# Reading an antibody interface on a YdhG-like protein

The surface this antibody Fv covers is built from helix ends, neighbouring loops and a strand that contributes a phenylalanine. It mixes nonpolar patches with charged side chains and exposed backbone. The target is a bacterial YdhG-like domain-containing protein.

Target sequence: MNSLNPEVTIFLDSLNHPLRFEIQLLREIILGSSKGLNENIKWNGPNYTFQDADRITMKIQPPKQIQLIFHRGAKKLEQPKQKLIQTDSKLLVWKENDRAIAGFKNMEDIKAAQEELKEIVIKWIEQSSE

Starting Fv: VH: QVQLQESGPGLVKPSETLSLTCTVSGFSISGESWHWVRQAPGKGLEWLGVIRRSGSTKYNTPFTSRLTISVDTSKNQFSLKLSSVTAADTAVYYCARGLGITLGHWGQGTLVTVSS VL: EIVLTQSPDFQSVTPKEKVTITCRASQSKSVLIHWYQQKPDQSPKLLIKHNDFLESGIPSRFSGSGSGTDFTLTINSLEAEDAATYYCQQGNKGRFTFGQGTKLEIK

Backbone model:
């Protein structure tokens, strides 16, 4: 079973982030969606890889909200002809066909979205794989 | 609704080339990965290979010299060619849509018999 | 090549019993196990992915578990319609392999 990376936990604890509990629940939801996901620190926040490729990054600064950025890594790839995942979810704000953002301001937002977010995470890593 | 349908000859002579086509409906073949899997009568599943969204292919090691997988985007189809067949190539052949590291949608399968 | 060895090859089962099928991988690094059901004369059907994630539309009596090299498919309270052959699969680095299959028959 994949687990919370202690290095990420230490990093987060050092920040005194006002949304620290929200970040914790999001880490658990993401890692709980697939045993193939791993957690590290990138771009000054929690980052999630699948098969060693960057897929989800948590933007935690500025500290007024938490954004999950769904992407295919730093290297620009040829854009898909349509959005990588097909979903009725209102959680995602699409920036490109291979880049979307979900924002959360408080614990209630995250709890309400938990099951929907798990479905988005698993679909994303499935459709962003080669 | 994504649907996959295999088509091609059910009988192939030894030493000839087995050629199959998978027609995809309800979904664009571009931007996905597409697999061929076979199953000899009474035996288990055997992965043959994949063509990825980039157009690159990966073949199971025993088949690297005989197998070609290709895509025709204008027809929304992908194809299998297996050269120099023998009776050991008799099997049900399945096409399948890749979902990362799984196979989520499968065709109904087509039996190909290699016999003189 | 990652070899998957299933156990048992064949099992005769009684409805409403708990059934377990095991899959052993030849290595533990970067292995995720997925499970398929194949009924006679039908295509395989994905049941469970990424060790334990239940595919949409699959009954909750199916579950997956395991880590490292040892993985298990469990059917809680078997139903007659569950008689089928079950395959485990892995896809590390885009190279897929299947276990040899486990056939379940109803007593």

Numbering runs sequentially along each chain, rather than by an antibody scheme. Every structure here is a model, and every effect on binding comes from computation rather than experiment.

At the start, VL Leu32 and VL His50 lie against target Phe50, as does VH Ile101. VL Asp52 forms a salt bridge with target Lys35, and VL Lys49 with target Glu126. Each round mutates the parent sequence, meaning the best design so far, and is ranked against it.

## Round 1: VH R52D + L99R + G100Q

VH R52D + L99R + G100Q ranks far worse. In the parent sequence, VH Arg52 rests on target Glu130, while VH Leu99 and the backbone of VH Gly100 engage target Glu126. The variant cannot be placed reliably on the target. Aspartate may repel the nearby glutamate, or replacing glycine may strain CDR-H3, but the mutations cannot be judged separately.

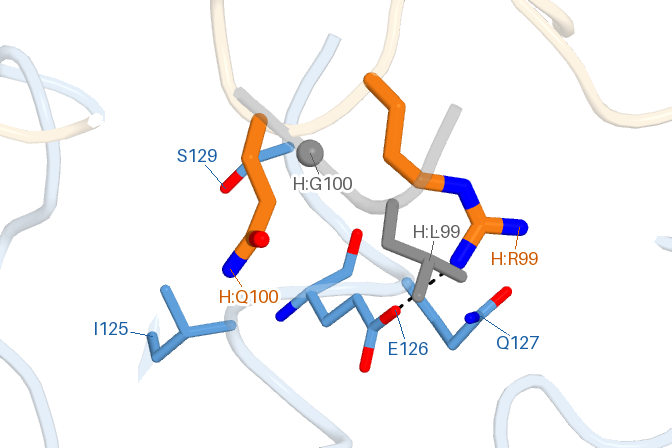
VH G100Q and L99R near target Glu126 and Gln127, with old side chains in gray, new ones in orange and target residues in blue. Throughout, dashed lines are the polar contacts of just the one model drawn; some don't hold up in repeat predictions, and the text doesn't count them.

## Round 2: VL N51V

With VL N51V, the ranking is essentially unchanged, and the parent sequence stays. Asparagine and valine both lie against target Lys35, suggesting that this CDR-L2 contact does not need an amide.

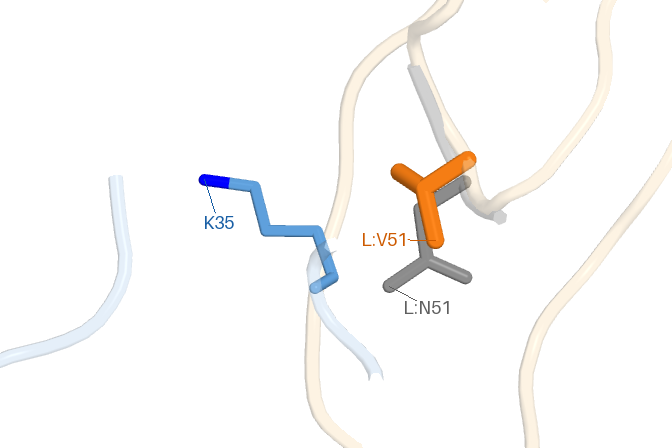
VL N51V beside target Lys35.

## Round 3: VH L99H

VH L99H ranks about level with the parent sequence and is not kept. Leucine sits against target Glu126, whereas histidine only grazes it and Gln127. The leucine's packing therefore seems to contribute little.

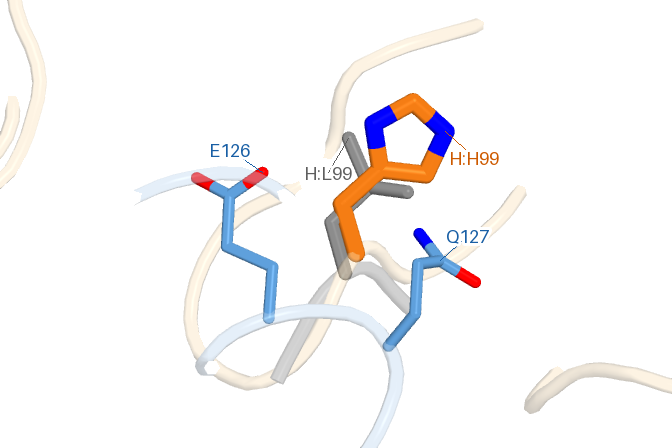
VH L99H with target Glu126 and Gln127.

## Round 4: VL S30G + N51V

The pair VL S30G + N51V ranks better and becomes the parent sequence. VL Val51 keeps the contact with target Lys35, and neither serine nor glycine at VL position 30 touches the target consistently. Since N51V alone is neutral, the gain probably comes from S30G or from the combination. The contacts do not explain it, though glycine could let CDR-L1 adopt a more suitable shape.

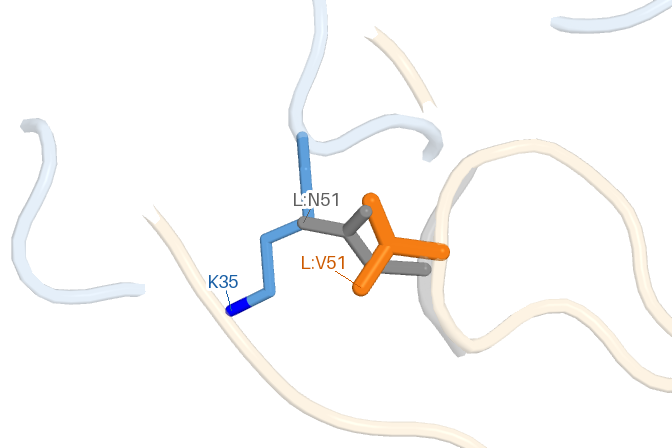
VL N51V next to target Lys35.

## Round 5: VH R53S + VL L32N + VL H50R

Combining VH R53S + VL L32N + VL H50R gives a design that ranks far worse. Beforehand, VH Arg53 hydrogen bonds to the backbone of target Gln127, and VL Leu32 covers target Lys35, Gly36 and Phe50. VL His50 hydrogen bonds to target Ser34 and nestles against target Phe50, Ile122 and Ile125.

No dependable arrangement of the complex emerges afterward. Polar asparagine and long, charged arginine plausibly suit this partly nonpolar patch poorly, though the loss of the VH arginine may also matter.

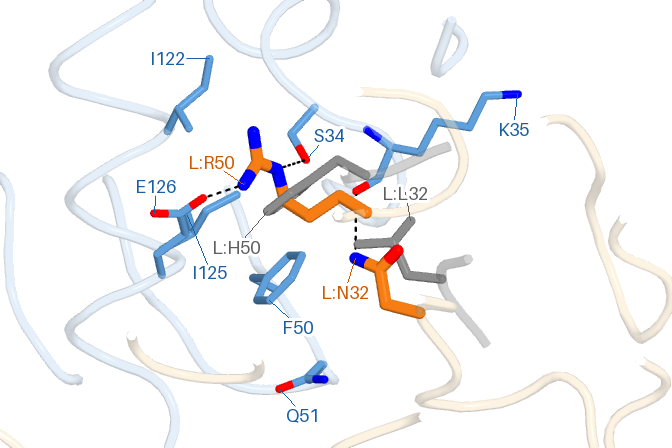
VL H50R and L32N among target Ser34, Lys35, Phe50, Ile122 and Ile125.

## Round 6: VL G91F

VL G91F ranks far better and is carried forward. Glycine at this CDR-L3 position scarcely reaches target Gln51. Phenylalanine makes a backbone hydrogen bond to it and lies against target Ser129 and Glu130, so the ring probably fills space that glycine leaves empty.

Other contacts adjust too. The backbone of VH Leu99 now bonds to target Gln127, VH Ile101 reaches target Glu126, and VL Lys29 forms a salt bridge with target Asp52. VL His50 loses its contact with target Phe50. Part of the benefit may come from this wider settling.

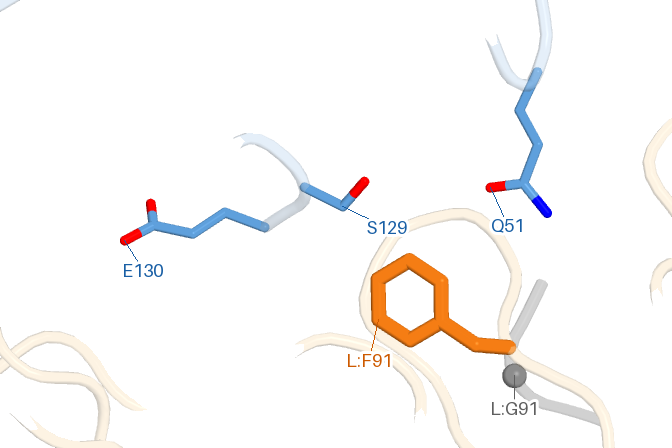
VL G91F with target Gln51, Ser129 and Glu130.

## Round 7: VH R52M + VL D52Q

The variant VH R52M + VL D52Q ranks far worse. Methionine touches target Glu130 as arginine does, but offers no complementary charge. Glutamine gives up the aspartate's salt bridge and only brushes target Lys35, while VL Phe53 picks up target Ser33. Lost charge pairing is a likely cause, although the share of each mutation is unknown.

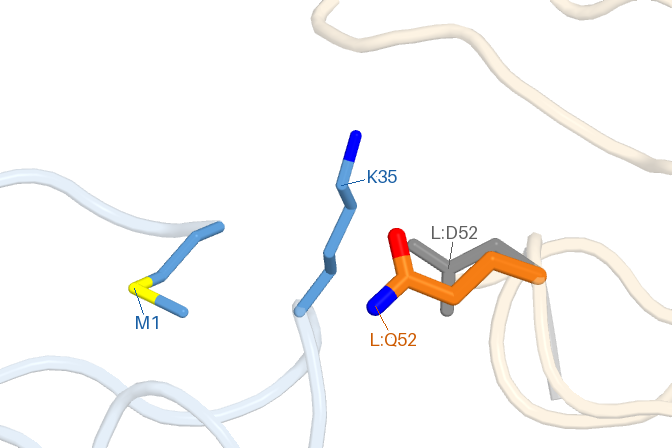
VL D52Q with target Lys35 and Met1.

## Round 8: VH L99R + I101T

VH L99R + I101T, both in CDR-H3, ranks far worse than the parent sequence. VH Arg99 lacks the leucine's backbone bond to target Gln127 and hardly meets the surface. The smaller, more polar VH Thr101 retains the isoleucine's contact with target Phe50 but not with Glu126. VL His50 also loses its hydrogen bond and packing with target Glu126, and VL Leu32 leaves target Gly36, suggesting a loosening across both chains.

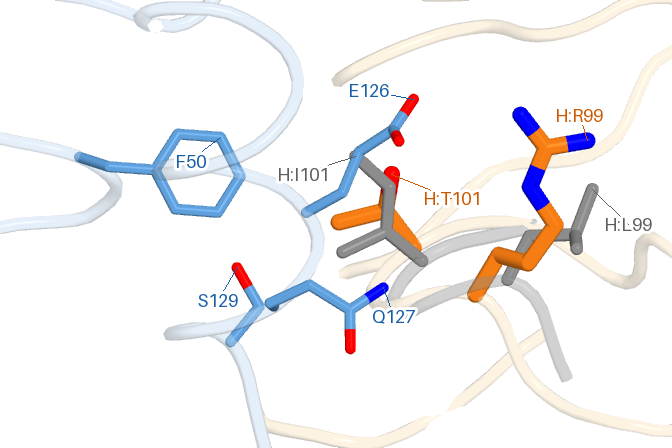
VH I101T and L99R near target Phe50, Glu126 and Gln127.

## Round 9: VH L99K

VH L99K leaves the ranking about where it is and is not adopted. Lysine loses the backbone bond to target Gln127 and merely skims that residue and Glu126. Evidently the position tolerates both this loss and a positive charge. That points toward I101T as the trouble in round 8, although arginine is not tested alone.

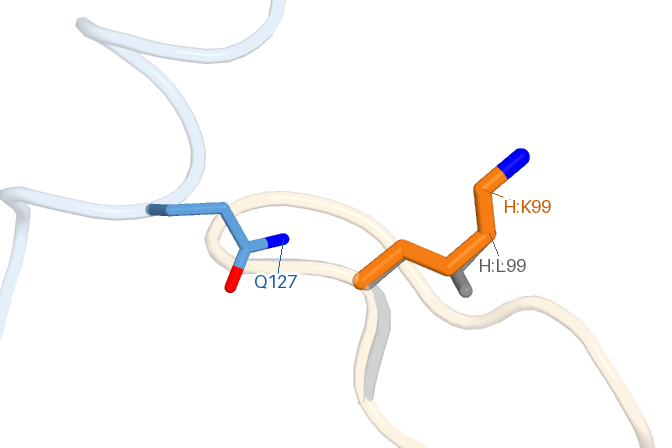
VH L99K beside target Gln127.

## Round 10: VH R53Y

On its own, VH R53Y ranks worse. In the current parent sequence, this CDR-H2 arginine lightly touches target Lys83 and Leu84, whereas tyrosine rests on target Pro80. An added contact need not be an improvement, and these contacts leave the decline unexplained.

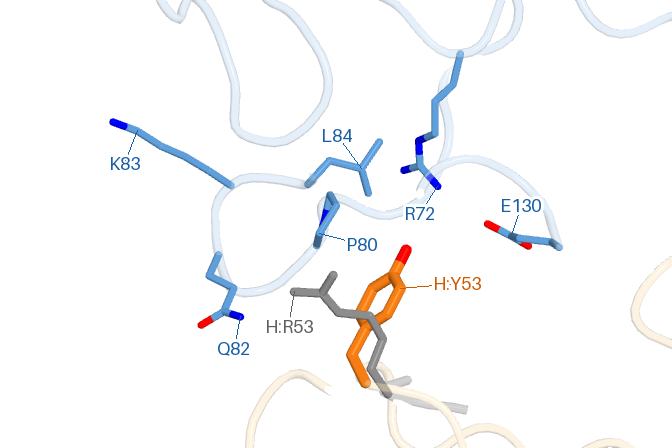
VH R53Y with target Pro80, Lys83 and Leu84.

## Round 11: VH R53Y + VL H50Q

Together, VH R53Y + VL H50Q rank far worse. Glutamine keeps the hydrogen bond to target Ser34 and adds one to the backbone of target Lys35, but loses the histidine's contacts with target Ile122, Ile125 and Glu126.

The Fv shifts. VH Tyr53 now engages target Gln82, Gln86 and their neighbours, and CDR-H1 reaches target Lys123 and Glu126, while VH Arg52 leaves target Glu130. Because the drop exceeds that of R53Y alone, the histidine ring appears important for seating the Fv against the helix.

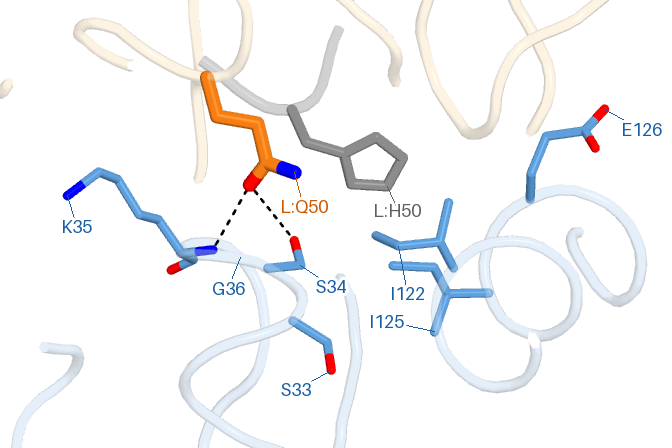
VL H50Q among target Ser34, Lys35, Ile122, Ile125 and Glu126.

## Round 12: VH R53K + VL G30N + VL F53L

VH R53K + VL G30N + VL F53L ranks better, and all three mutations enter the parent sequence. Lysine trades arginine's glancing contacts for a hydrogen bond to target Gln127. VL Asn30 preserves the backbone bond that glycine by now makes to target Gln51, lies against that residue, and hydrogen bonds to target Asp52. Leucine covers target Ile122 as phenylalanine does. The new polar contacts are a plausible explanation, but no single mutation can take the credit.

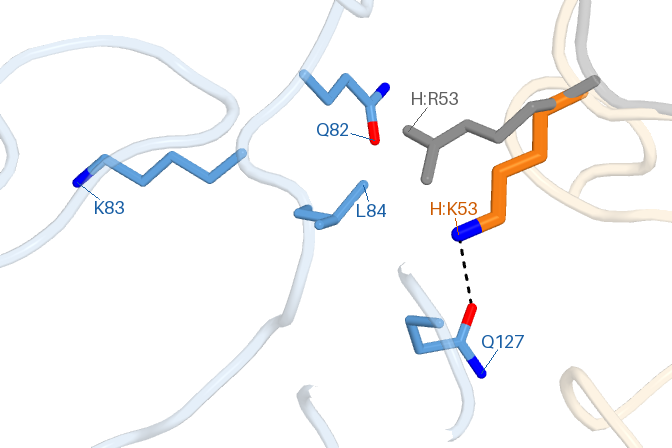
VH R53K with target Lys83, Leu84 and Gln127.

## Round 13: VL N30F + L32F + G91-site F91D

With VL N30F + L32F + F91D, the design ranks far worse. Its position on the target is too uncertain to read new contacts. The mutations remove the amide near target Asp52, enlarge the side chain against target Gly36 and Phe50, and replace the ring beside target Glu130 with a negative charge. Lost hydrogen bonding, crowding and repulsion could each contribute.

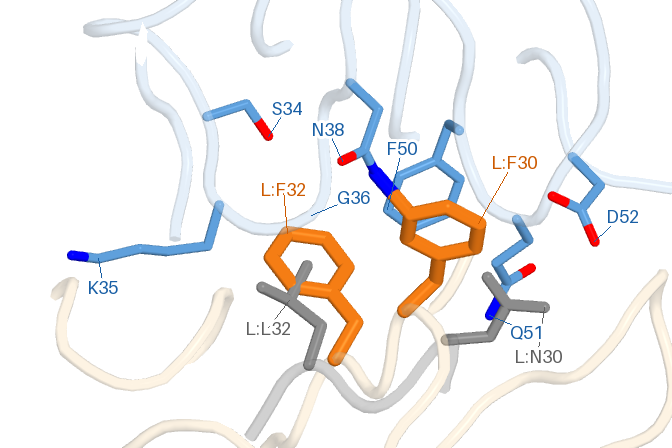
VL L32F and N30F near target Lys35, Gly36, Phe50, Gln51 and Asp52.

## Round 14: VL N30L + D52Q + G94R

VL N30L + D52Q + G94R ranks worse, so the parent sequence stands. Leucine keeps the backbone bond to target Gln51 but touches target Asp52 without hydrogen bonding. Glutamine rests on target Lys35 with no salt bridge, and arginine loses glycine's backbone bond to target Glu130. Hydrogen bonds appear elsewhere, but some packing disappears, including VH Ile101 on target Phe50. The combined losses probably outweigh the gains.

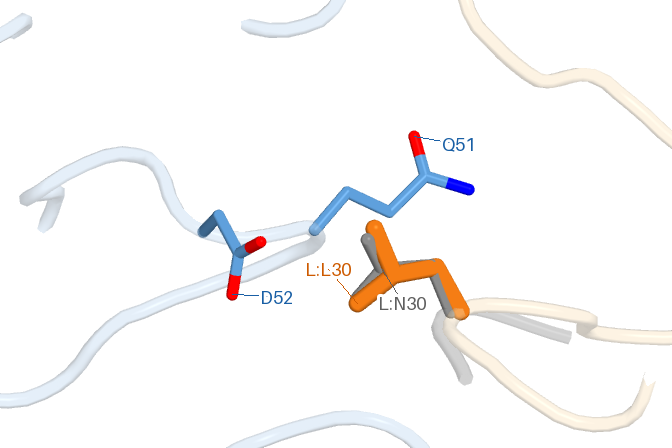
VL N30L beside target Gln51 and Asp52.

## The best design and what this target wants

The round 12 design is the best of the series and ranks far better than the start, with a confidently predicted interface. It differs from the start by VH R53K and VL S30N + N51V + F53L + G91F.

Final Fv: VH: QVQLQESGPGLVKPSETLSLTCTVSGFSISGESWHWVRQAPGKGLEWLGVIRKSGSTKYNTPFTSRLTISVDTSKNQFSLKLSSVTAADTAVYYCARGLGITLGHWGQGTLVTVSS VL: EIVLTQSPDFQSVTPKEKVTITCRASQSKNVLIHWYQQKPDQSPKLLIKHVDLLESGIPSRFSGSGSGTDFTLTINSLEAEDAATYYCQQFNKGRFTFGQGTKLEIK

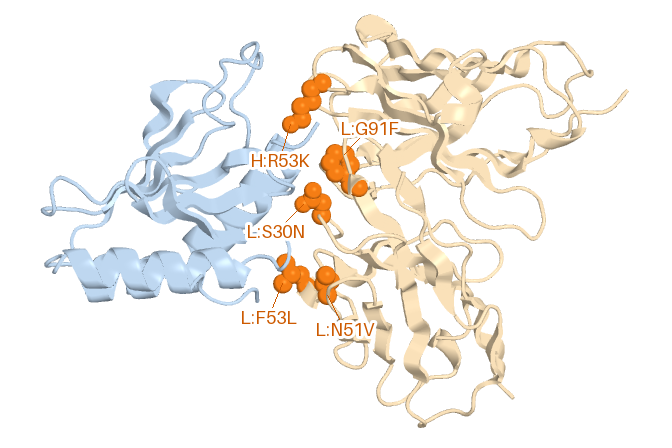
The whole final complex, with the target in pale blue, the Fv in pale orange and side chains that differ from the start as orange spheres.

The predictions favor nonpolar side chains at VL Leu32 and VH Ile101 over target Phe50, and at VL Leu53 over target Ile122. They favor histidine at VL position 50, which combines packing with hydrogen bonds to target Ser34 and Glu126. The clearest single gain comes from phenylalanine at VL position 91, against target Ser129 and Glu130.

Around this packing, the favored design matches charges: VL Asp52 with target Lys35, VL Lys49 with target Glu126, VL Lys29 with target Asp52, and VH Arg52 with target Glu130. VL Asn30, VH Lys53 and the backbone of VL Gly94 add hydrogen bonds. VH position 99 accepts leucine, histidine or lysine, and VL position 51 accepts asparagine or valine.

The predictions disfavor tyrosine at VH position 53. On the less direct evidence of combined mutations, they also argue against replacing VL His50, neutralizing VL Asp52, or putting polar or acidic side chains where nonpolar ones meet the target.